Scientist: The target is a MarR family transcriptional regulator from Serinibacter arcticus.

Target sequence: MSDVADLAARGAWKQTESLTLLREVMGLESGVRAHLASATGLSETEVQALEHLSRRPIGPAEIARLLDVSTAASTGIVDRLEAKGHVERRPHGRDRRRTEVVLTDSARREVVSHLGAMFRSIAEVDASLTEEERVVVVRFLRGAITAAEAAS

Starting binder: SEEELKEELSYSWRVVQEAIERDPDATPEQAEALRRLLLDVARVSPLIAFVISAMAGEGTSVREILGIFA

Predicted starting complex, target first:
Amino acid sequence: MSDVADLAARGAWKQTESLTLLREVMGLESGVRAHLASATGLSETEVQALEHLSRRPIGPAEIARLLDVSTAASTGIVDRLEAKGHVERRPHGRDRRRTEVVLTDSARREVVSHLGAMFRSIAEVDASLTEEERVVVVRFLRGAITAAEAAS
Amino acid sequence: SEEELKEELSYSWRVVQEAIERDPDATPEQAEALRRLLLDVARVSPLIAFVISAMAGEGTSVREILGIFA
């Protein structure tokens, strides 16, 4: 008999689909780099190198510093990316003894083919919302962001 | 600073500028919005900034990029 009262009280704890889906999205979002790495045959560290290289050309020593890895590990990362055609080495414009690493069109095409389509699909879902639906979605997402910021 | 960020992003900034120049339908307002988007996103998500510049470099229109991310 006391279990009936407990079950009624625990009915206030029933999971909602919105919370379940938020958790699933958070899990996917936290693994987006890992997903890209898996889909492209790269390590997560190699994807991180490409992220830095998308900003500007940098040398292997700077790559090592930015990734917090040894210079030997950085050289290995660049070698593997170069072998896949995602980066090229070239002489540094100001110091010919130094090498800089440059992102290629191949790396950009990989990112667009795997993540560009995902972001386009998300934007299409967003565009399908009515004004009323968007107000509700914004309220929920803003609340979740506020909660996450308070926890940090 | 914004100037330091533009220097740090010099390659992706150039890619976006070239995409704007090649896009016959980009208005000055849209061009400025895309430049601002790159700077704002780069502060919080290097991966999304990479996606934006990659899409621009691969020929995605300024309007489409803004519709996806802004």

All structures and binding outcomes here are predictions, with no measured affinities behind them.

How does Y11E/F50Y fare?

Colleague: It outperforms the starting design in silico and becomes the parent. In binder helix 1, E11 gives up packing on target P57 and L103 but turns a hydrogen bond with target R108 into a salt bridge. In helix 3, Y50 keeps most of phenylalanine's packing, against target L50, E51, S54 and V111, and adds a hydrogen bond to the target's A107 backbone. Either new polar contact could explain the gain.

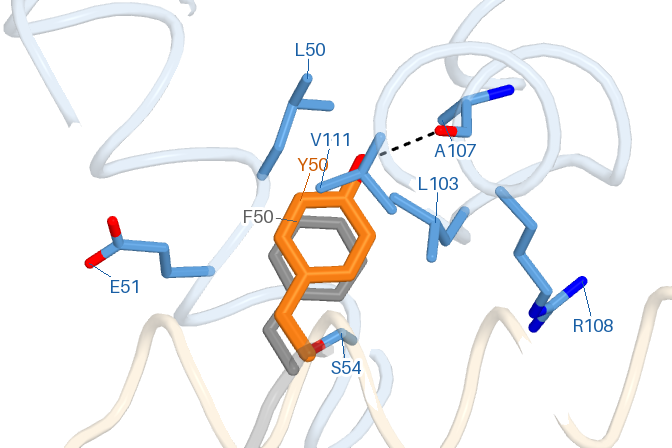
F50Y beside target L50, E51, A107 and V111, with the old side chain gray, the new one orange and target residues blue. Each close-up shows one of several predicted models, with close polar atoms joined by dashes; only those that persist from model to model count as bonds in the text.

Scientist: What about A54E/E64D?

Colleague: Predicted affinity decreases sharply, and no reliable pose emerges. The parent's A54 sits against target R108, where glutamate may be too large despite its complementary charge. In helix 4, the shorter D64 might fail to reach target R120, the salt-bridge partner of E64.

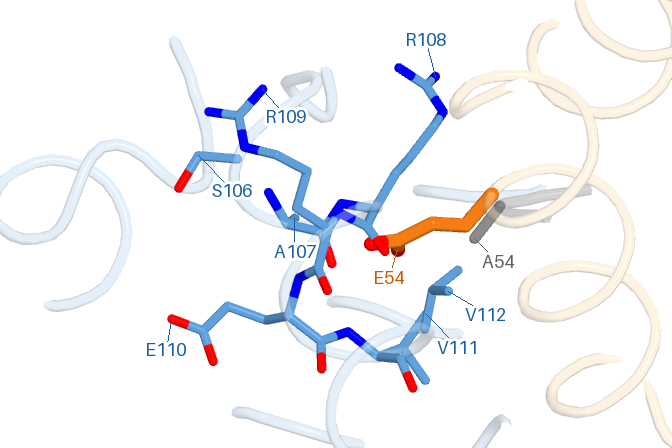
A54E laid onto the parent's pose, near target R108, V111 and V112.

Scientist: And I48T/A54S, both in helix 3?

Colleague: This mutant comes out ahead in the prediction and is the new parent. T48 still rests on target F119, and the binder's S54 on target R108. Both positions accept a small hydroxyl-bearing side chain, though the unchanged contacts don't explain the improvement.

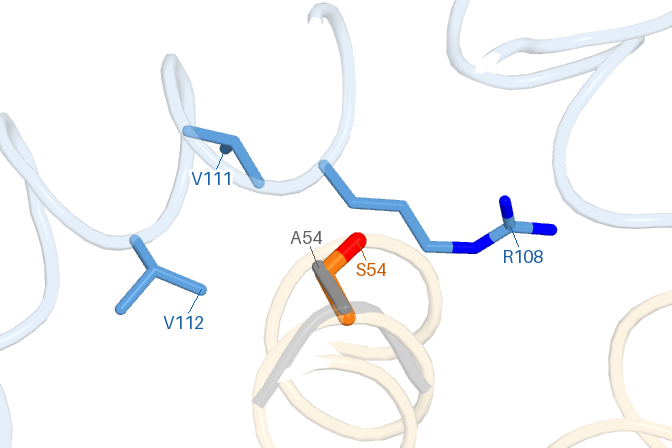
A54S with target R108, V111 and V112.

Scientist: What does P46K/I68W do?

Colleague: It underperforms in silico. In helix 3, K46 extends proline's contact with target E51 to H52 and R55. In helix 4, however, W68 keeps target R120 while losing F119 and A123. The bulky ring may fit that patch less well than isoleucine.

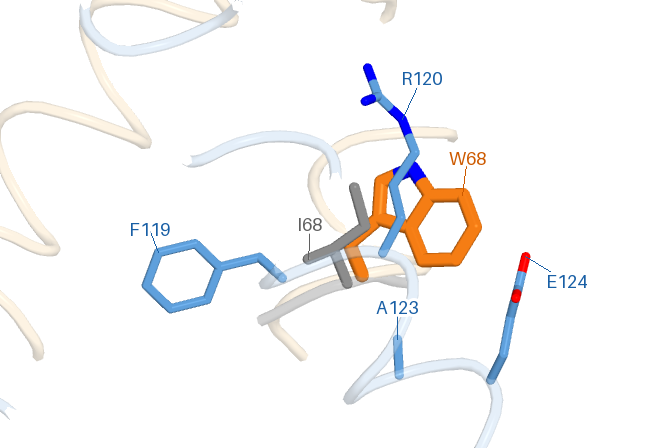
I68W near target F119, R120 and A123.

Scientist: How about P46Y/Y50Q?

Colleague: It comes out far behind in the prediction, without a dependable pose. Glutamine removes the ring that lies between target L50 and V111, a plausible cost. Tyrosine at binder position 46 could also crowd target E51.

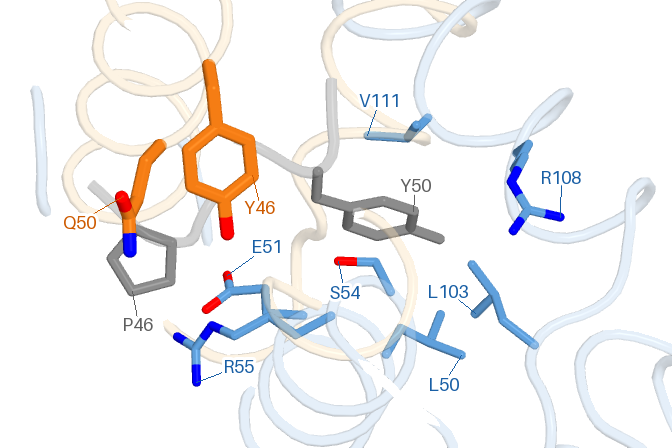
Y50Q and P46Y overlaid on the parent's pose, near target L50, E51, R55 and V111.

Scientist: What happens with R14A/Y50E/S54G?

Colleague: Predicted affinity decreases steeply, and the binder's placement is uncertain. Its R14 has no lasting target contact to lose. But E50 puts a charge where the ring packs, and G54 removes the side chain touching target R108 and may loosen helix 3.

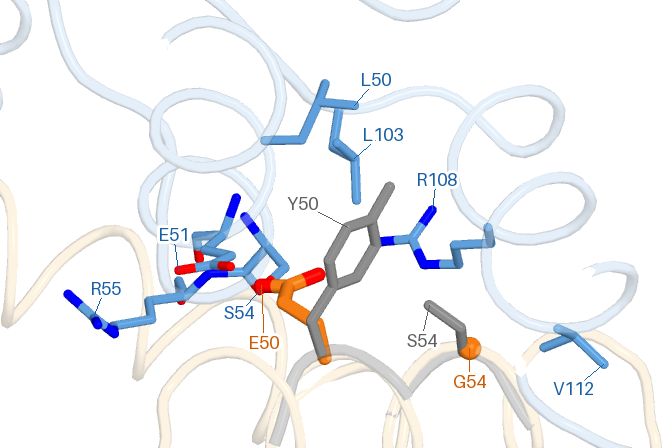
Y50E and S54G placed on the parent's pose, near target L50, E51 and R108.

Scientist: And L47K/E58Y/I68L?

Colleague: The mutant underperforms badly in silico, with no trustworthy pose. Lysine brings a charge to helix 3 where leucine meets target L115. Y58 removes an acid beside target R108 and R109, though also near D105, and L68 reshapes the contact with target F119. Their effects can't be separated.

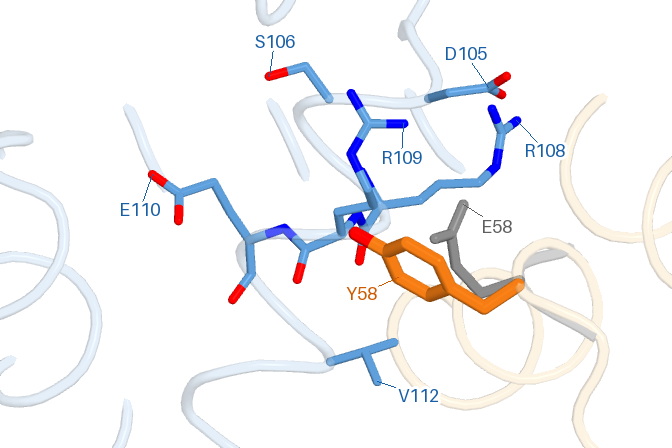
E58Y on the parent's pose, near target D105, R108 and R109.

Scientist: Where does E11V/M55K/G67A land?

Colleague: Far behind in the prediction, with the pose unresolved. V11 cannot form the salt bridge to target R108, and K55 puts a charge where methionine covers target V112 and G116. The parent's G67 only grazes target A123.

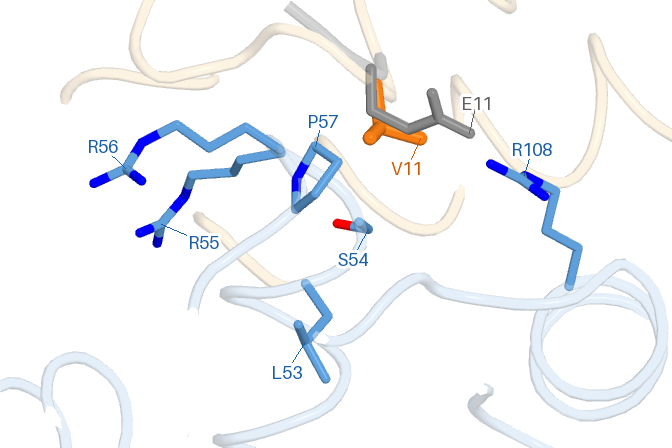
E11V superimposed on the parent's pose, near target R55, R56 and R108.

Scientist: What about L9P/L47V/E64Y?

Colleague: Predicted affinity decreases greatly, and no convincing complex forms. Proline replaces a leucine lying on target R55 and could distort helix 1, whose residues 10 to 12 hydrogen-bond to that arginine's backbone. V47 may fall short of target L115, and Y64 lacks the charge to pair with target R120.

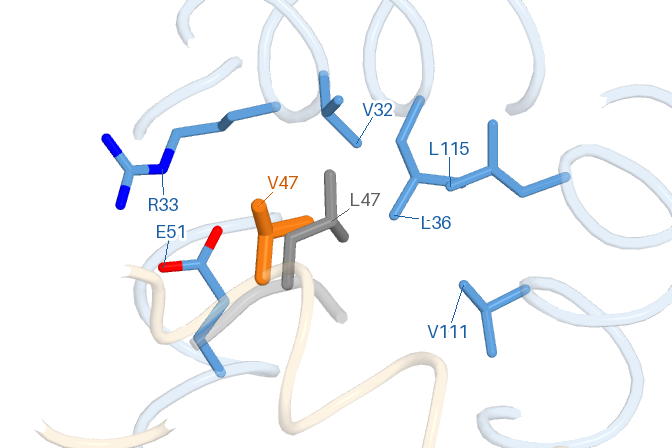
L47V with target V32, E51 and L115.

Scientist: And E11K/Y50F/V51Q?

Colleague: It underperforms heavily in silico and has no reliable pose. K11 puts a positive charge near target R108, while Q51 makes a hydrophobic contact with target L115 and F119 polar. F50 loses the bond to target A107, but the starting design docks with phenylalanine, so I suspect the other mutations more.

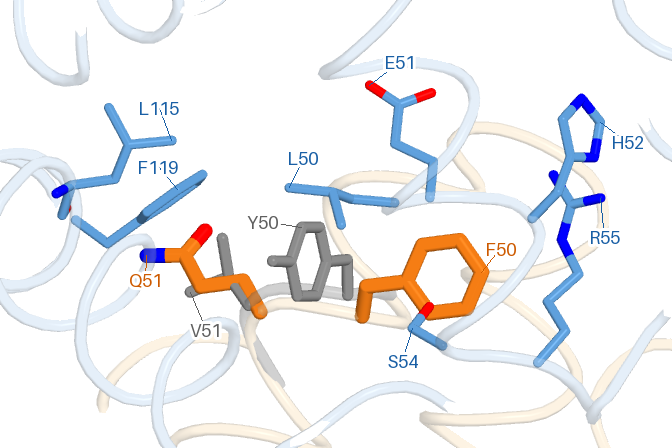
Y50F and V51Q laid onto the parent's pose, near target L50, L115 and F119.

Scientist: How does S12I/V15L/L47F compare?

Colleague: It comes out well behind in the prediction, by a large margin. F47 reaches further, to target V32 and L36, and L15 settles against target R108. Yet I12 loses serine's hydrogen bonds to target S54 and R55, binder T48 leaves target F119, and binder V51 leaves target L115. The added bulk seems to displace existing contacts.

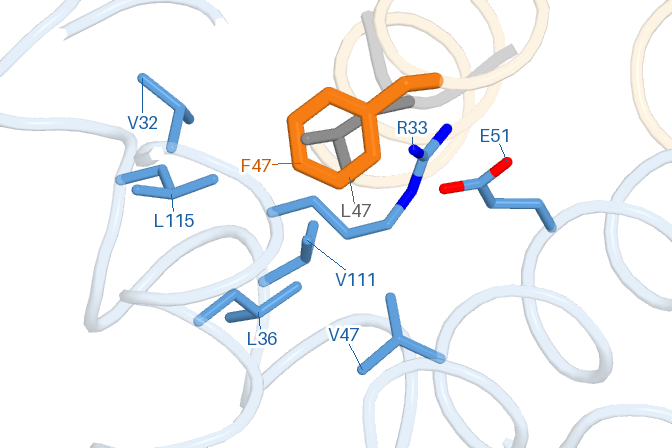
L47F among target V32, L36, E51 and L115.

Scientist: What does S12E/E64Y give?

Colleague: A large decrease in predicted affinity. E12 still bonds to target S54 but loses the backbone bond to target R55, and Y64 replaces the salt bridge to target R120 with a hydrogen bond. Binder Y50 also lets go of target A107. New bonds to target E29 and R55 elsewhere apparently don't compensate.

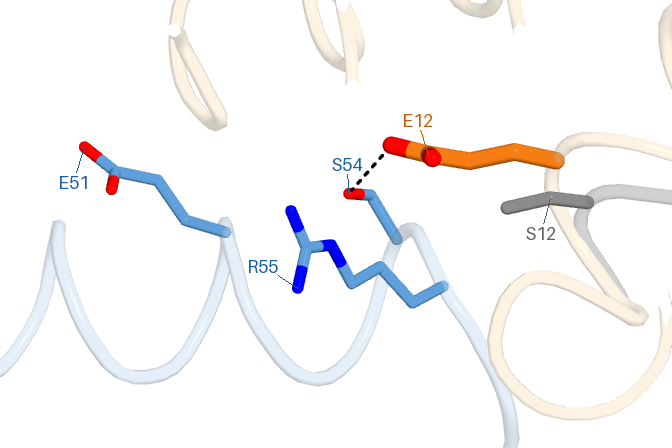
S12E beside target E51, S54 and R55.

Scientist: And E8F/Y50E?

Colleague: This one underperforms severely in silico, and the pose shifts. F8 loses the salt bridge to target R56. E50 leaves the ring's site to pair with target R108, and binder residues 9 to 11 lose their hold on target R55. The new salt bridge thus comes at the cost of much of the original fit.

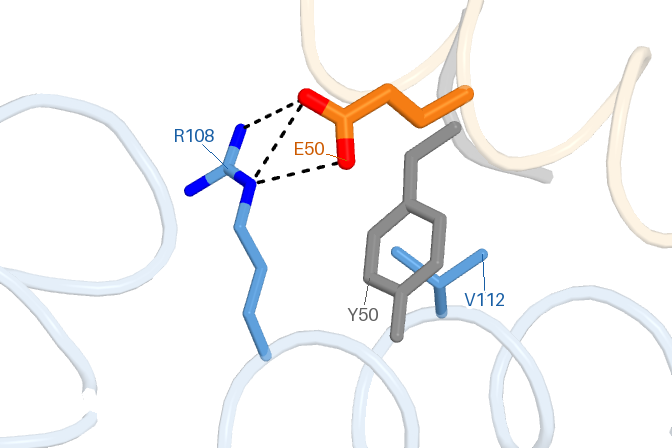
Y50E near target R108 and V112, with the old binder laid onto the new pose.

Scientist: What about E7K/E11D/S12A?

Colleague: Predicted affinity is about the same, so the parent stays. Binder position 7 only brushes target R56 with either charge. D11 packs less but keeps the salt bridge to target R108, and A12 retains the backbone bonds to target S54 and R55. Serine's hydroxyl looks dispensable here.

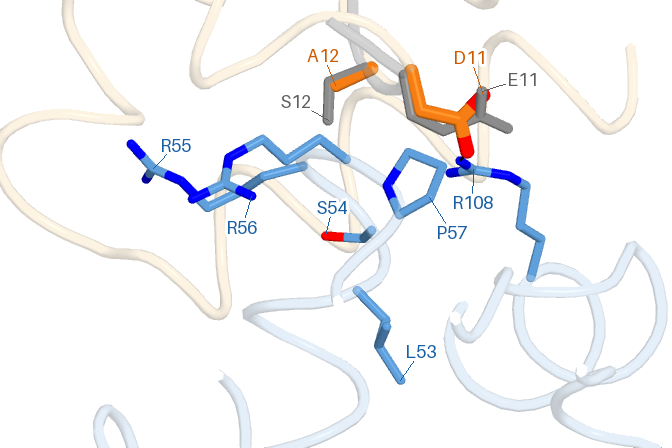
E11D and S12A near target S54, R55, R56 and R108.

Scientist: And E7D/E11T/Y50R?

Colleague: It falls far behind in the prediction, with no settled pose. Binder position 7 is peripheral, but T11 removes the acid facing target R108. R50 puts a flexible, charged chain where the flat ring meets target L50 and V111, probably a poor substitute.

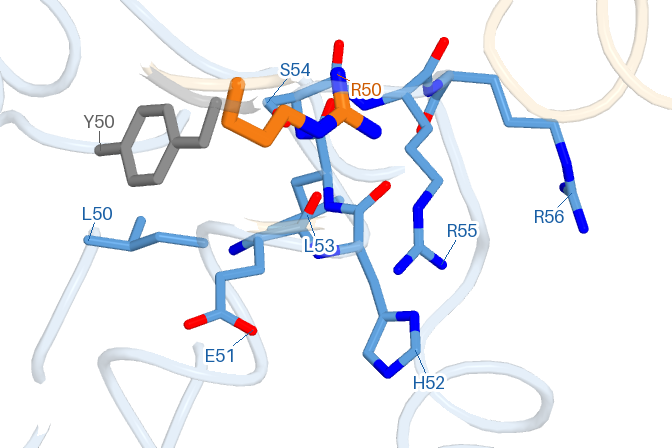
Y50R overlaid on the parent's pose, near target L50, E51, S54 and R55.

Scientist: How does E8D/V15I/P46R do?

Colleague: Predicted affinity increases, making this the parent. Proline only packs on target E51, whereas R46 forms a salt bridge with it, hydrogen-bonds to H52 and lies against R55, albeit near the target's positive R33. D8 keeps the salt bridge to target R56, and I15 packs on target R108, which valine hardly reaches. Together these seem to outweigh losses that include binder E11's salt bridge to target R108.

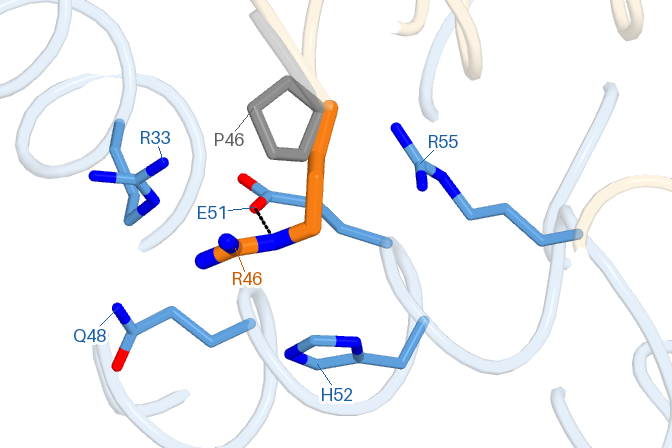
P46R with target R33, E51, H52 and R55.

Scientist: What about S45G/M55I?

Colleague: The mutant underperforms in silico. In the loop before helix 3, G45 loses serine's hydrogen bond to target E29. I55 still touches target V112 but misses G116, perhaps because it is shorter than methionine. Either loss could matter.

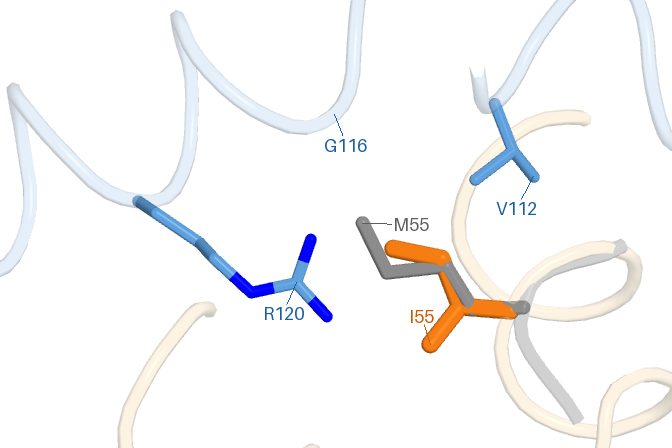
M55I near target V112, G116 and R120.

Scientist: And E11Q/E58K?

Colleague: Predicted affinity decreases dramatically, leaving no credible pose. K58 could pair with target D105, but it also brings a positive charge to target R109, and Q11 removes an acid from this arginine-rich region. Repulsion is a plausible cause, especially since this parent's E11 bonds only through its backbone.

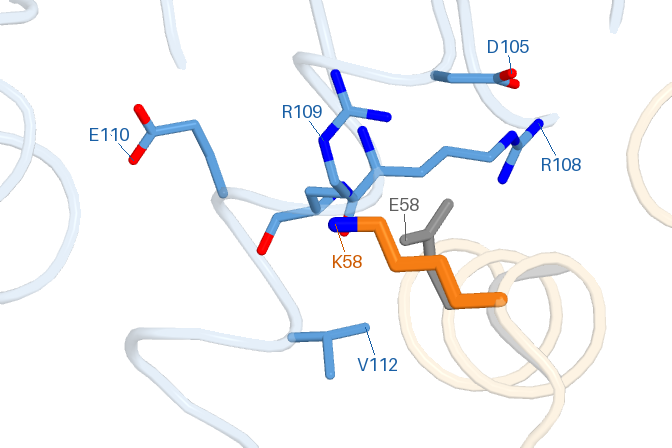
E58K placed on the parent's pose, near target D105, R108 and R109.

Scientist: What happens with E11R/Y50H?

Colleague: It comes out far behind in the prediction, again with an uncertain pose. R11 adds positive charge near the target's arginines. Histidine is smaller and more polar than tyrosine, so H50 may neither cover target L103 and V111 nor reach the A107 backbone.

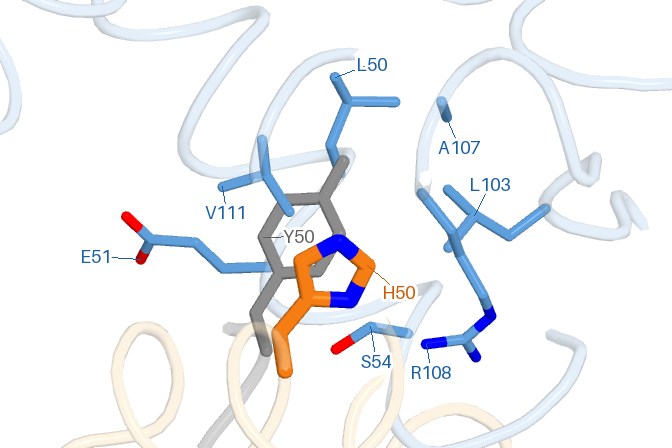
Y50H laid onto the parent's pose, near target L50, L103, A107 and V111.

Scientist: Which design is best overall?

Colleague: The one combining Y11E/F50Y, I48T/A54S and E8D/V15I/P46R. It far outperforms the start in silico, with a confidently predicted interface.

Final binder: SEEELKEDLSESWRIVQEAIERDPDATPEQAEALRRLLLDVARVSRLTAYVISSMAGEGTSVREILGIFA

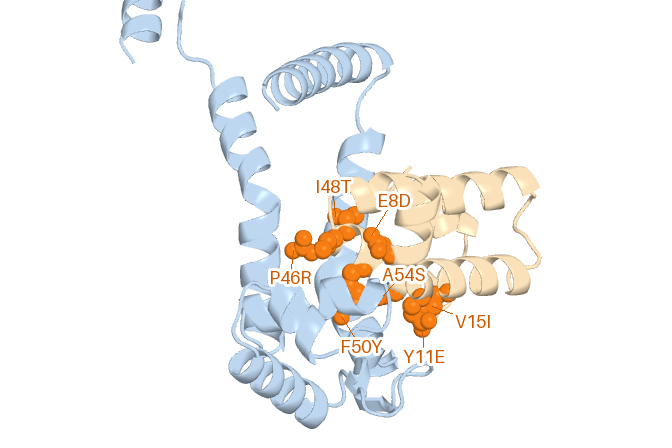
The final complex, with the target pale blue, the binder pale orange and side chains that differ from the start as orange spheres.

Scientist: So what does this target want from a binder?

Colleague: The mutations come in groups, so single-position preferences are inferences. The predictions favor a hydrophobic core on binder helix 3: tyrosine at 50 against target L50, L103 and V111, leucine at 47 and valine at 51 on target L115, and methionine at 55 over target V112 and G116. Binder T48, I68 and F69 cover target F119.

Around that core, they favor acids at binder positions 8, 11, 58 and 64, near the target's arginines, and arginine at 46 for target E51 and H52. Binder residues 10 to 12 should keep their backbone bonds to target R55, and S45 its bond to target E29. Positions 12 and 54 suit small side chains, and in the final design the binder's S54 hydrogen-bonds to target R108, which I15 also packs against.

The predictions argue against charged or small polar replacements in the core, positive charge at binder position 11 or 58, and extra bulk at 12, 47, 54 or 68.